A nanobody against an AraC-family transcriptional regulator from Aquitalea

The surface that the nanobody covered on this Aquitalea AraC-family regulator had two parts: a largely nonpolar patch of strands, and a neighboring region of helices and loops rich in charged side chains.

Target sequence: MIFLRTPLLELAGIQATAAGFPKHTHDEYVISANLGGLEEVWLDGRRFEVRPDMLTVYAPGAVQASRSLSGEDWQCLSLYVAPAAFPSYFDCPPPDLPSLLQRPDLAAALRQLAVQDASLREEAIIALLARLPRQGAAAANSASHRGSVLLQRVQQQLLDDLSQPLTLDALAQQAGITPAHLVRSFHQACGLPPLAWQMQQRMAEARRRLRAGEAIIAVALATGFADQAHFSKAFSRFCGMTPGRYRQINF

Starting nanobody: QVQLQESGGGLVQAGGSLRLSCAASGTITSDDSMGWYRQAPGKERELVAGIGSIGFTLYADSVKGRFTISRDNAKNTVYLQMNSLKPEDTAVYYCAVSKEGGNFGVGDVDYWGQGTQVTVSS

The two are predicted to dock like this:
């Protein structure tokens, strides 16, 4: 079951039989969280027991195998990350990552990606990848006064055209920073990642236009939705009622 | 064009069980995702359990091990077996269908049921 597929990323729900997976390799990093059960993983001559509160990381080309220790089938969420994602998002070479993380918070964050709005998954994945412990120095940040001015420029760019979705790559390129730097810095300054923040602004504008009596389809298009059905779903999630009901309320 | 009809809600004592059913009519395939969502007063609607195209299931952490989602594709019906019920499970439970499989986000739901009240007394 595929939740996201881009040139750099794939998020998949995987059904595994109790026999598990024979020895194999991937060209990507594979970052997984089990939804239940107890898995035994063989990785480069070592064996680990893996519980649902753990995150496993398989480096590109690592030989891996697994099976169920409980004798039952299990499910996992697996995030496949192309090595090129790291220079593209973080401006760094593909890192060394620990193979097993006892991090209930990261395992939960990975599982949360499956219920994230599809348009917001990429930035949520970048935020997750930034939280993985790396072998080596953390990225130094000169988040001084210059960072504040840069983020104000990105905010204005997101506000200038609510009808046209911007990509993280386009925003980061125009700001002269990496997508990962943009997501982290914007989240620290504004409390949300850039596209999630823009979605809040799109909903605020939608509410304003609906209060002004505009047609629902016109509001949908003005706030960057392909059609009324997609707009109505988003509006109902963020505002707790349909656009039609909202427009009928006297304010 | 999908209609969803929920049943099986009601009042139950803490530690008790309920089984929710949702019959879907209209254009539904085995590639569509189905699920149960809930909304308590003053809270956002949240996924309780989802079932995808390959039988992939996803549960909220708060219900894992207590609730079981299942689907009968021949009847276009999704079930939620709720065991060991707690007062915090009190909510309106909504059946949902997402036509573009693989998406369990509330914003990705295409069709909602009218909801059924579940009340768990202490």
């Amino acid at each position: 079951m595929i939740f996201l597929r881009t040139p750099l990323l794939e998020l998949a729900g995987i059904q595994a039989t109790a026999a598990g997976f024979p020895k194999h390799t991937h060209d990507e990093y594979v970052i997984s969280a089990n939804l239940g059960g107890l898995e035994e993983v063989w990785l480069d001559g070592r064996r680990f027991e893996v519980r649902p509160d753990m995150l496993t990381v398989y480096a590109p080309g690592a030989v891996q195998a697994s099976r169920s220790l409980s004798g039952e089938d299990w499910q996992c969420l697996s995030l496949y990350v192309a090595p090129a994602a790291f220079p593209s998002y973080f401006d760094c070479p593909p890192p060394d990552l620990p193979s097993l993380l006892q991090r209930p918070d990261l395992a939960a964050a990975l599982r949360q990606l499956a219920v994230q709005d599809a348009s917001l998954r990429e930035e949520a994945i970048i935020a997750l990848l930034a939280r993985l412990p790396r072998q080596g120095a953390a990225a130094a940040n000169s988040a001084s006064h210059r960072g504040s001015v840069l983020l104000q420029r990105v905010q204005q760019q997101l506000l200038d055209d609510l009808s046209q979705p911007l990509t993280l790559d386009a925003l980061a390129q125009q700001a002269g920073i990496t997508p990962a730097h943009l997501v982290r810095s914007f989240h620290q300054a504004c409390g949300l990642p850039p596209l999630a923040w823009q979605m809040q602004q799109r909903m605020a504008e939608a509410r304003r236009r609906l209060r002004a009596g505009e047609a629902i389809i016109a509001v949908a298009l003005a706030t960057g939705f392909a059609d009324q059905a997609h707009f109505s779903k988003a509006f109902s999630r963020f505002c707790g009622m349909t656009p039609g009901r909202y427009r009928q309320i006297n304010f | 064009q999908v209609q969803l009809q929920e049943s099986g809600g009601g009042l139950v004592q803490a530690g008790g069980s309920l089984r929710l059913s949702c019959a879907a009519s209209g254009t539904i395939t085995s590639d569509d995702s189905m699920g149960w969502y809930r909304q308590a007063p003053g809270k956002e609607r949240e996924l309780v359990a989802g079932i995808g195209s390959i039988g992939f299931t996803l549960y909220a952490d708060s219900v894992k091990g207590r609730f079981t989602i299942s689907r009968d594709n021949a009847k276009n019906t999704v079930y939620l077996q709720m065991n060991s019920l707690k007062p915090e499970d009190t909510a309106v439970y909504y059946c949902a269908v997402s036509k573009e499989g693989g998406n369990f986000g509330v914003g990705d739901v295409d069709y909602w049921g009218q909801g059924t009240q579940v009340t768990v007394s202490s």

Residues were numbered sequentially along each chain, without an antibody scheme. At the start, the binder's CDR2 residue F56 lay on the target's strand patch, while CDR3 reached from target M1 and F3 across to R121, K233 and R237. Nothing was tested at the bench, so all the structures and binding effects here were a model's predictions.

Candidate 1. F56Y+V106R was predicted to bind far worse than the starting design, which remained the running best. Binder F56 had rested against target M1, F3, G13, I14, L35, Q75 and L77, and CDR3 residue V106 against target R237. The variant had no reliable placement. Tyrosine may have pushed a hydroxyl into greasy surroundings, or arginine may have been repelled by R237.

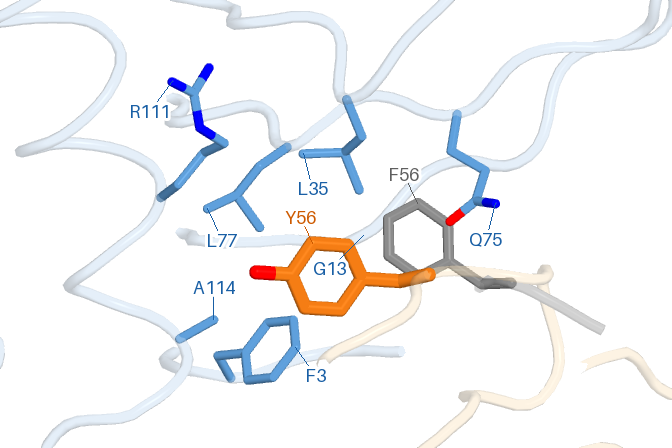
F56Y near target F3, L35, Q75 and L77, with the old side chain gray, the new one orange and target residues blue. Throughout, dashed lines are the polar contacts of just the one model drawn; the description keeps to bonds found in a majority of the models.

Candidate 2. L58I+D108A was strongly disfavored by the calculation. Binder L58, in CDR2, had leaned on target L35, while D108, in CDR3, had only grazed the target around A118 and R121. No dependable complex emerged. Isoleucine branches closer to the backbone than leucine and perhaps fitted L35 poorly, though losing the aspartate could also have mattered.

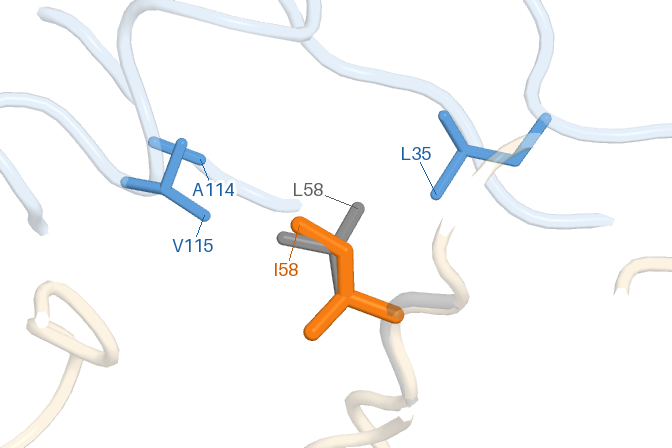
L58I, laid onto the earlier design's pose, near target L35, A114 and V115.

Candidate 3. For F56A+D108F, predicted affinity decreased sharply. Alanine removed the binder ring that had covered the strand patch, and phenylalanine put a bulky nonpolar group in a polar neighborhood. Either could explain why the model found no convincing fit.

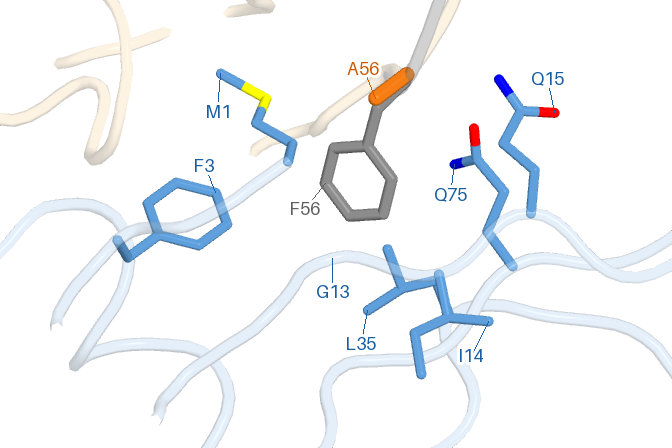
F56A, laid onto the earlier design's pose, near target M1, F3, I14 and L35.

Candidate 4. I54Q+F104W was predicted to bind better and became the running best. In CDR2, binder I54 had brushed target M1, G13 and Q15, whereas glutamine brushed only Q15. In CDR3, tryptophan kept phenylalanine's contacts with target M1 and F3, and its broader ring plausibly covered them more fully. Binder D108 also gained a hydrogen bond to the target's A118 backbone. Neither edit could be credited alone.

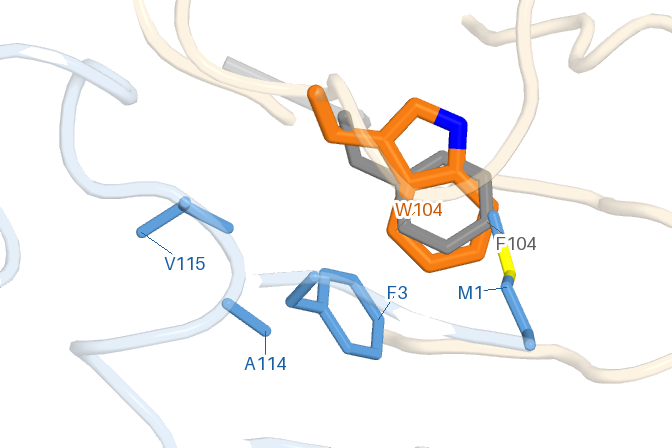
F104W near target M1, F3, A114 and V115.

Candidate 5. The predicted effect of G55L+L58I+D108K was strongly negative. Binder G55, in CDR2, had skimmed target Q15 and Q75, L58 had met L35, and D108 had bonded to A118. Lysine might have seemed a good partner for nearby target D117, but it cannot accept a hydrogen bond as aspartate does. With three edits and no trustworthy pose, the cause stayed open.

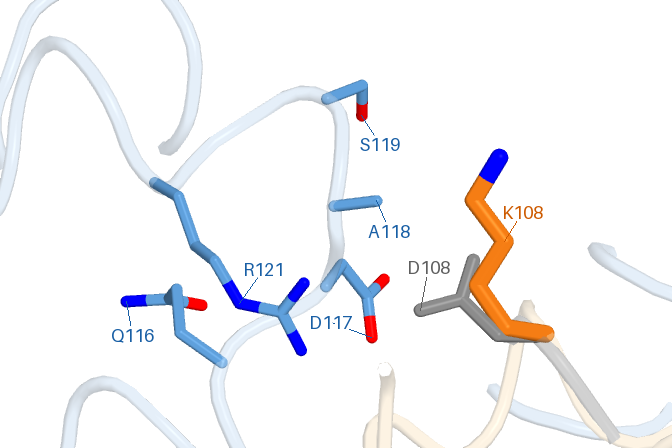
D108K, laid onto the earlier design's pose, near target D117, A118 and R121.

Candidate 6. With S33T+N103G+G107Q, predicted affinity increased greatly, making this the running best. In CDR1, serine had hardly reached target M1, but threonine, with its extra methyl, packed against it. In CDR3, position 103 made only glancing contacts before and after. Binder Q107 kept glycine's backbone hydrogen bond to target D117 and added a side-chain bond and packing there. Binder W104 gained a backbone-to-backbone bond with target A114, and D108 settled against A118, while D110 lost its salt bridge to target K233. Together, the edits seemed to seat CDR3 more closely.

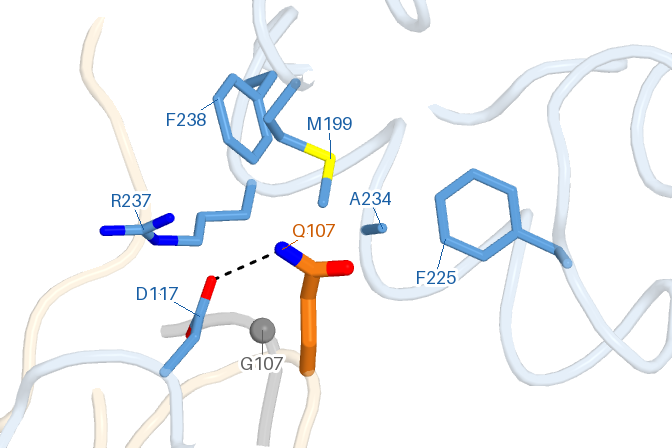
G107Q near target D117, F225, A234 and R237.

Candidate 7. G55N+V106Q was favored by the calculation and took over as the running best. Binder N55, like glycine, only skimmed target Q15 and Q75. Q106, like valine, lay against target R237 and bonded through its backbone to D117. Binder W104 gained packing on target V115, but the contacts at the edited positions did not explain the gain.

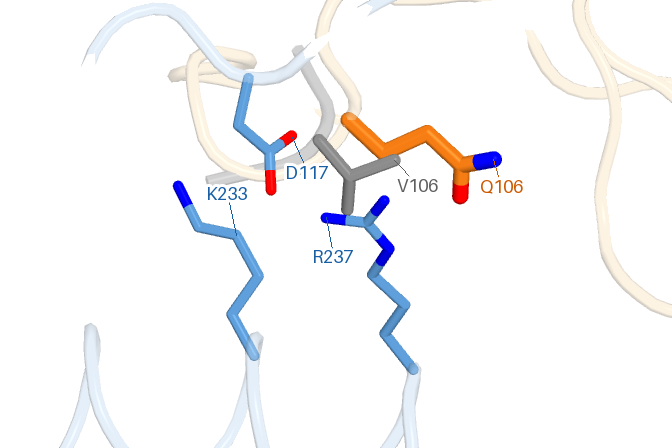
V106Q near target D117, K233 and R237.

Candidate 8. G52S+D108K was predicted to bind much worse. Binder G52, in CDR2, had sat at the edge of target M1, and D108 had both packed against A118 and bonded to its backbone. The variant could not be placed with confidence. Serine may have crowded CDR2, or keeping the A118 contacts may have mattered more than relieving the repulsion from target D117.

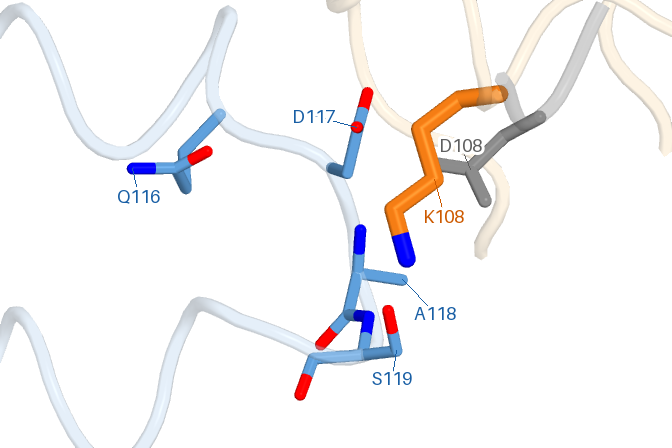
D108K, laid onto the earlier design's pose, near target Q116, D117 and A118.

Candidate 9. T33A+F56L lowered predicted affinity steeply and left no credible pose. Both edits trimmed binder side chains that had touched target M1. Leucine preserved the nonpolar character of position 56, but probably could not reproduce the flat ring's coverage of the strands.

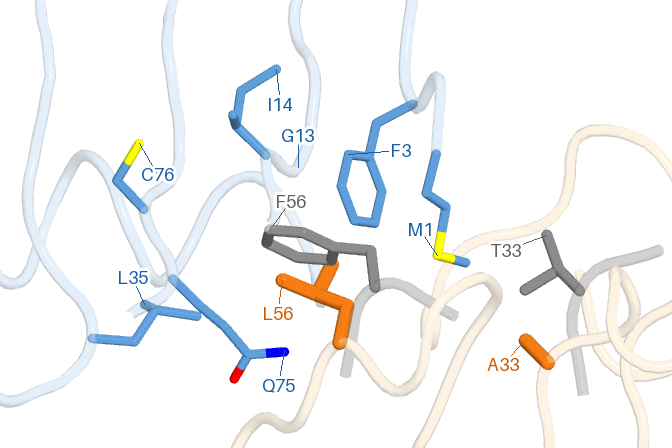
T33A+F56L near target M1, F3, I14 and L35.

Candidate 10. The calculation heavily disfavored F56L+G105M. Binder G105, in CDR3, had lain lightly along target A114 through D117 and near R121, where methionine may have lacked room. No reliable complex formed in the model. F56L had now fared badly with different partners, which cast suspicion on it without isolating it.

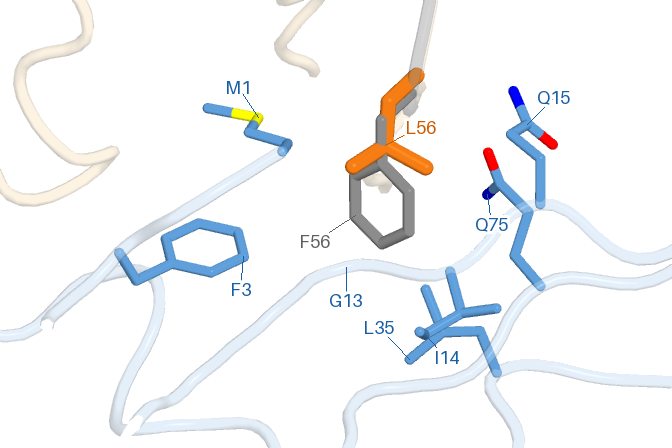
F56L, laid onto the earlier design's pose, near target M1, F3, L35 and Q75.

Candidate 11. Q106W+D108V had a large negative predicted effect. Binder Q106 had contacted target D117 and R237, and D108 had engaged A118. Tryptophan added considerable bulk and valine removed a hydrogen-bond acceptor. Both perhaps suited this polar region poorly, but the pose was too uncertain to tell.

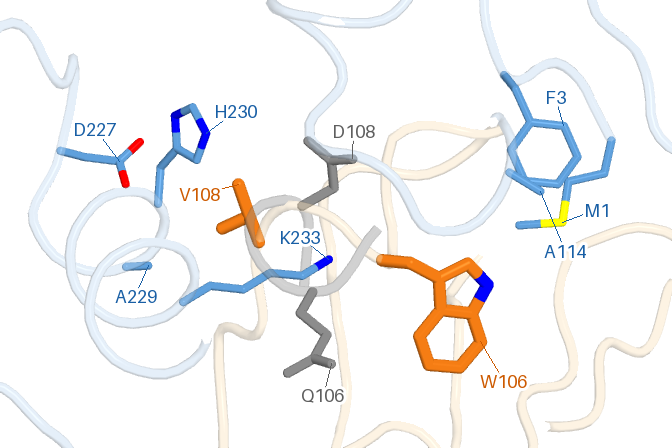
Q106W+D108V with target A114, H230 and K233.

Candidate 12. Predicted affinity decreased markedly for S53V+F56Y. Binder S53, in CDR2, had made only faint contact with target M1, whereas F56 had spanned the strand patch. Again a variant carrying Y56 lacked a dependable pose, consistent with an unwelcome hydroxyl, although valine could also have disturbed the loop.

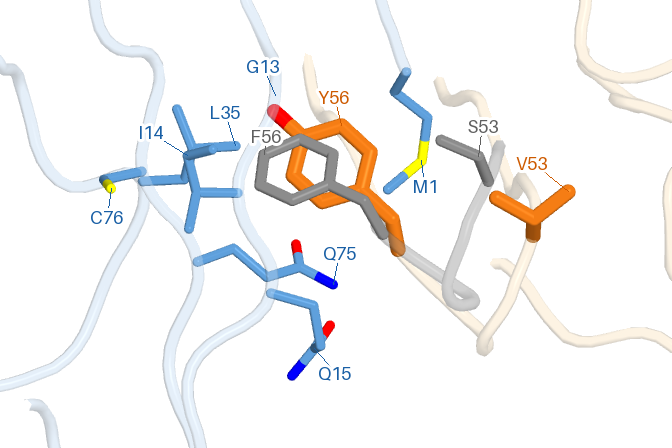
S53V+F56Y near target M1, I14, L35 and Q75.

Candidate 13. G102V+W104L+Q106V was predicted to bind far worse. In CDR3, V102 retained glycine's backbone bond to target R121. L104 kept target M1 and the A114 bond but lost F3 and V115, and V106 lost the D117 bond and scarcely reached R237. Binder Q107 shifted, giving up A234 packing and its backbone bond to D117 for contacts with target V115, Q116 and R237. Reduced nonpolar coverage and a rearranged loop probably both contributed.

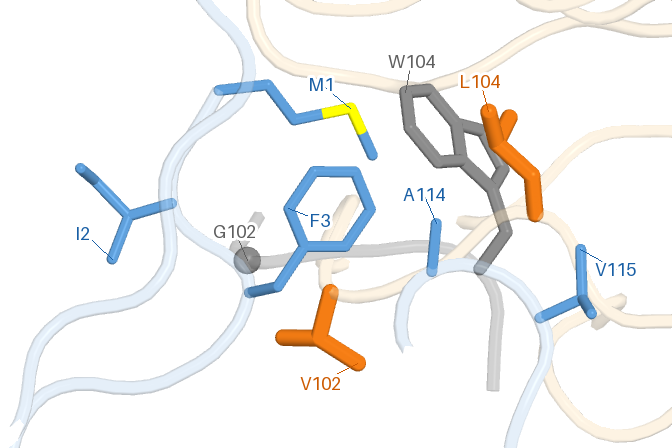
G102V+W104L near target M1, F3, A114 and V115.

Candidate 14. S53P+L58K was strongly disfavored by the calculation and yielded no convincing complex. Proline would have constrained the CDR2 backbone where serine had grazed target M1, and lysine brought a charge to where leucine had met target L35. Either could have unsettled the loop.

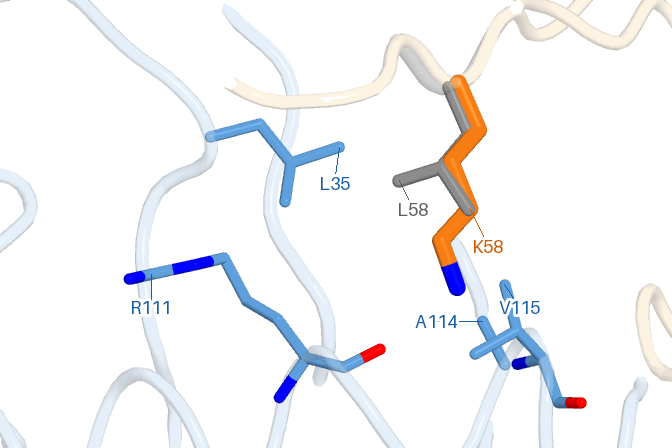
S53P+L58K's lysine edit, laid onto the earlier design's pose, near target L35, R111 and V115.

The overall best was candidate 7, carrying S33T+I54Q+G55N+N103G+F104W+V106Q+G107Q. It was predicted to bind far better than the starting design, with a confidently modelled interface.

Final nanobody: QVQLQESGGGLVQAGGSLRLSCAASGTITSDDTMGWYRQAPGKERELVAGIGSQNFTLYADSVKGRFTISRDNAKNTVYLQMNSLKPEDTAVYYCAVSKEGGGWGQQDVDYWGQGTQVTVSS

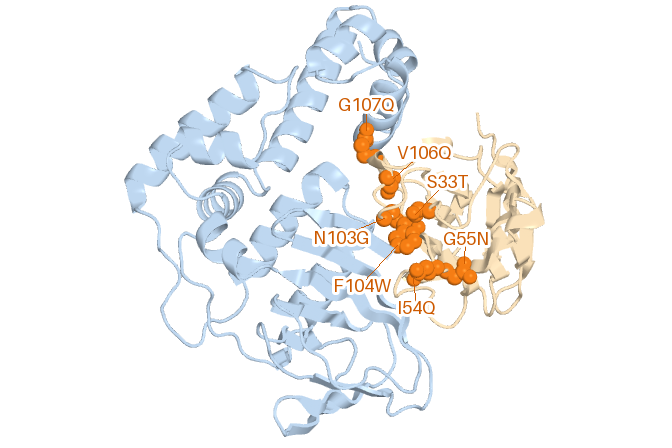
The whole final complex, with the target pale blue, the binder pale orange and side chains that differ from the start as orange spheres.

On the nonpolar side of this target, the predictions favored broad aromatic rings: binder F56 across the strands and W104 over target M1, F3 and V115. Around them, binder T33, L47 and L58 covered target M1, V115 and L35 respectively, while T57 bonded to Q75 and K64 to the L35 backbone.

On the charged side, they favored polar side chains and backbone hydrogen bonds. Binder Q106 and Q107 engaged target D117 and packed on R237 and A234 respectively, and D108 held A118. The backbone of binder G102 bonded to target R121, and those of Q107 and V109 to K233.

The edits to avoid, by these predictions, were replacements of F56, L58 or D108, even conservative or apparently charge-matching ones, and a smaller side chain at 104. Because edits always came in combination, each of these preferences remained an inference.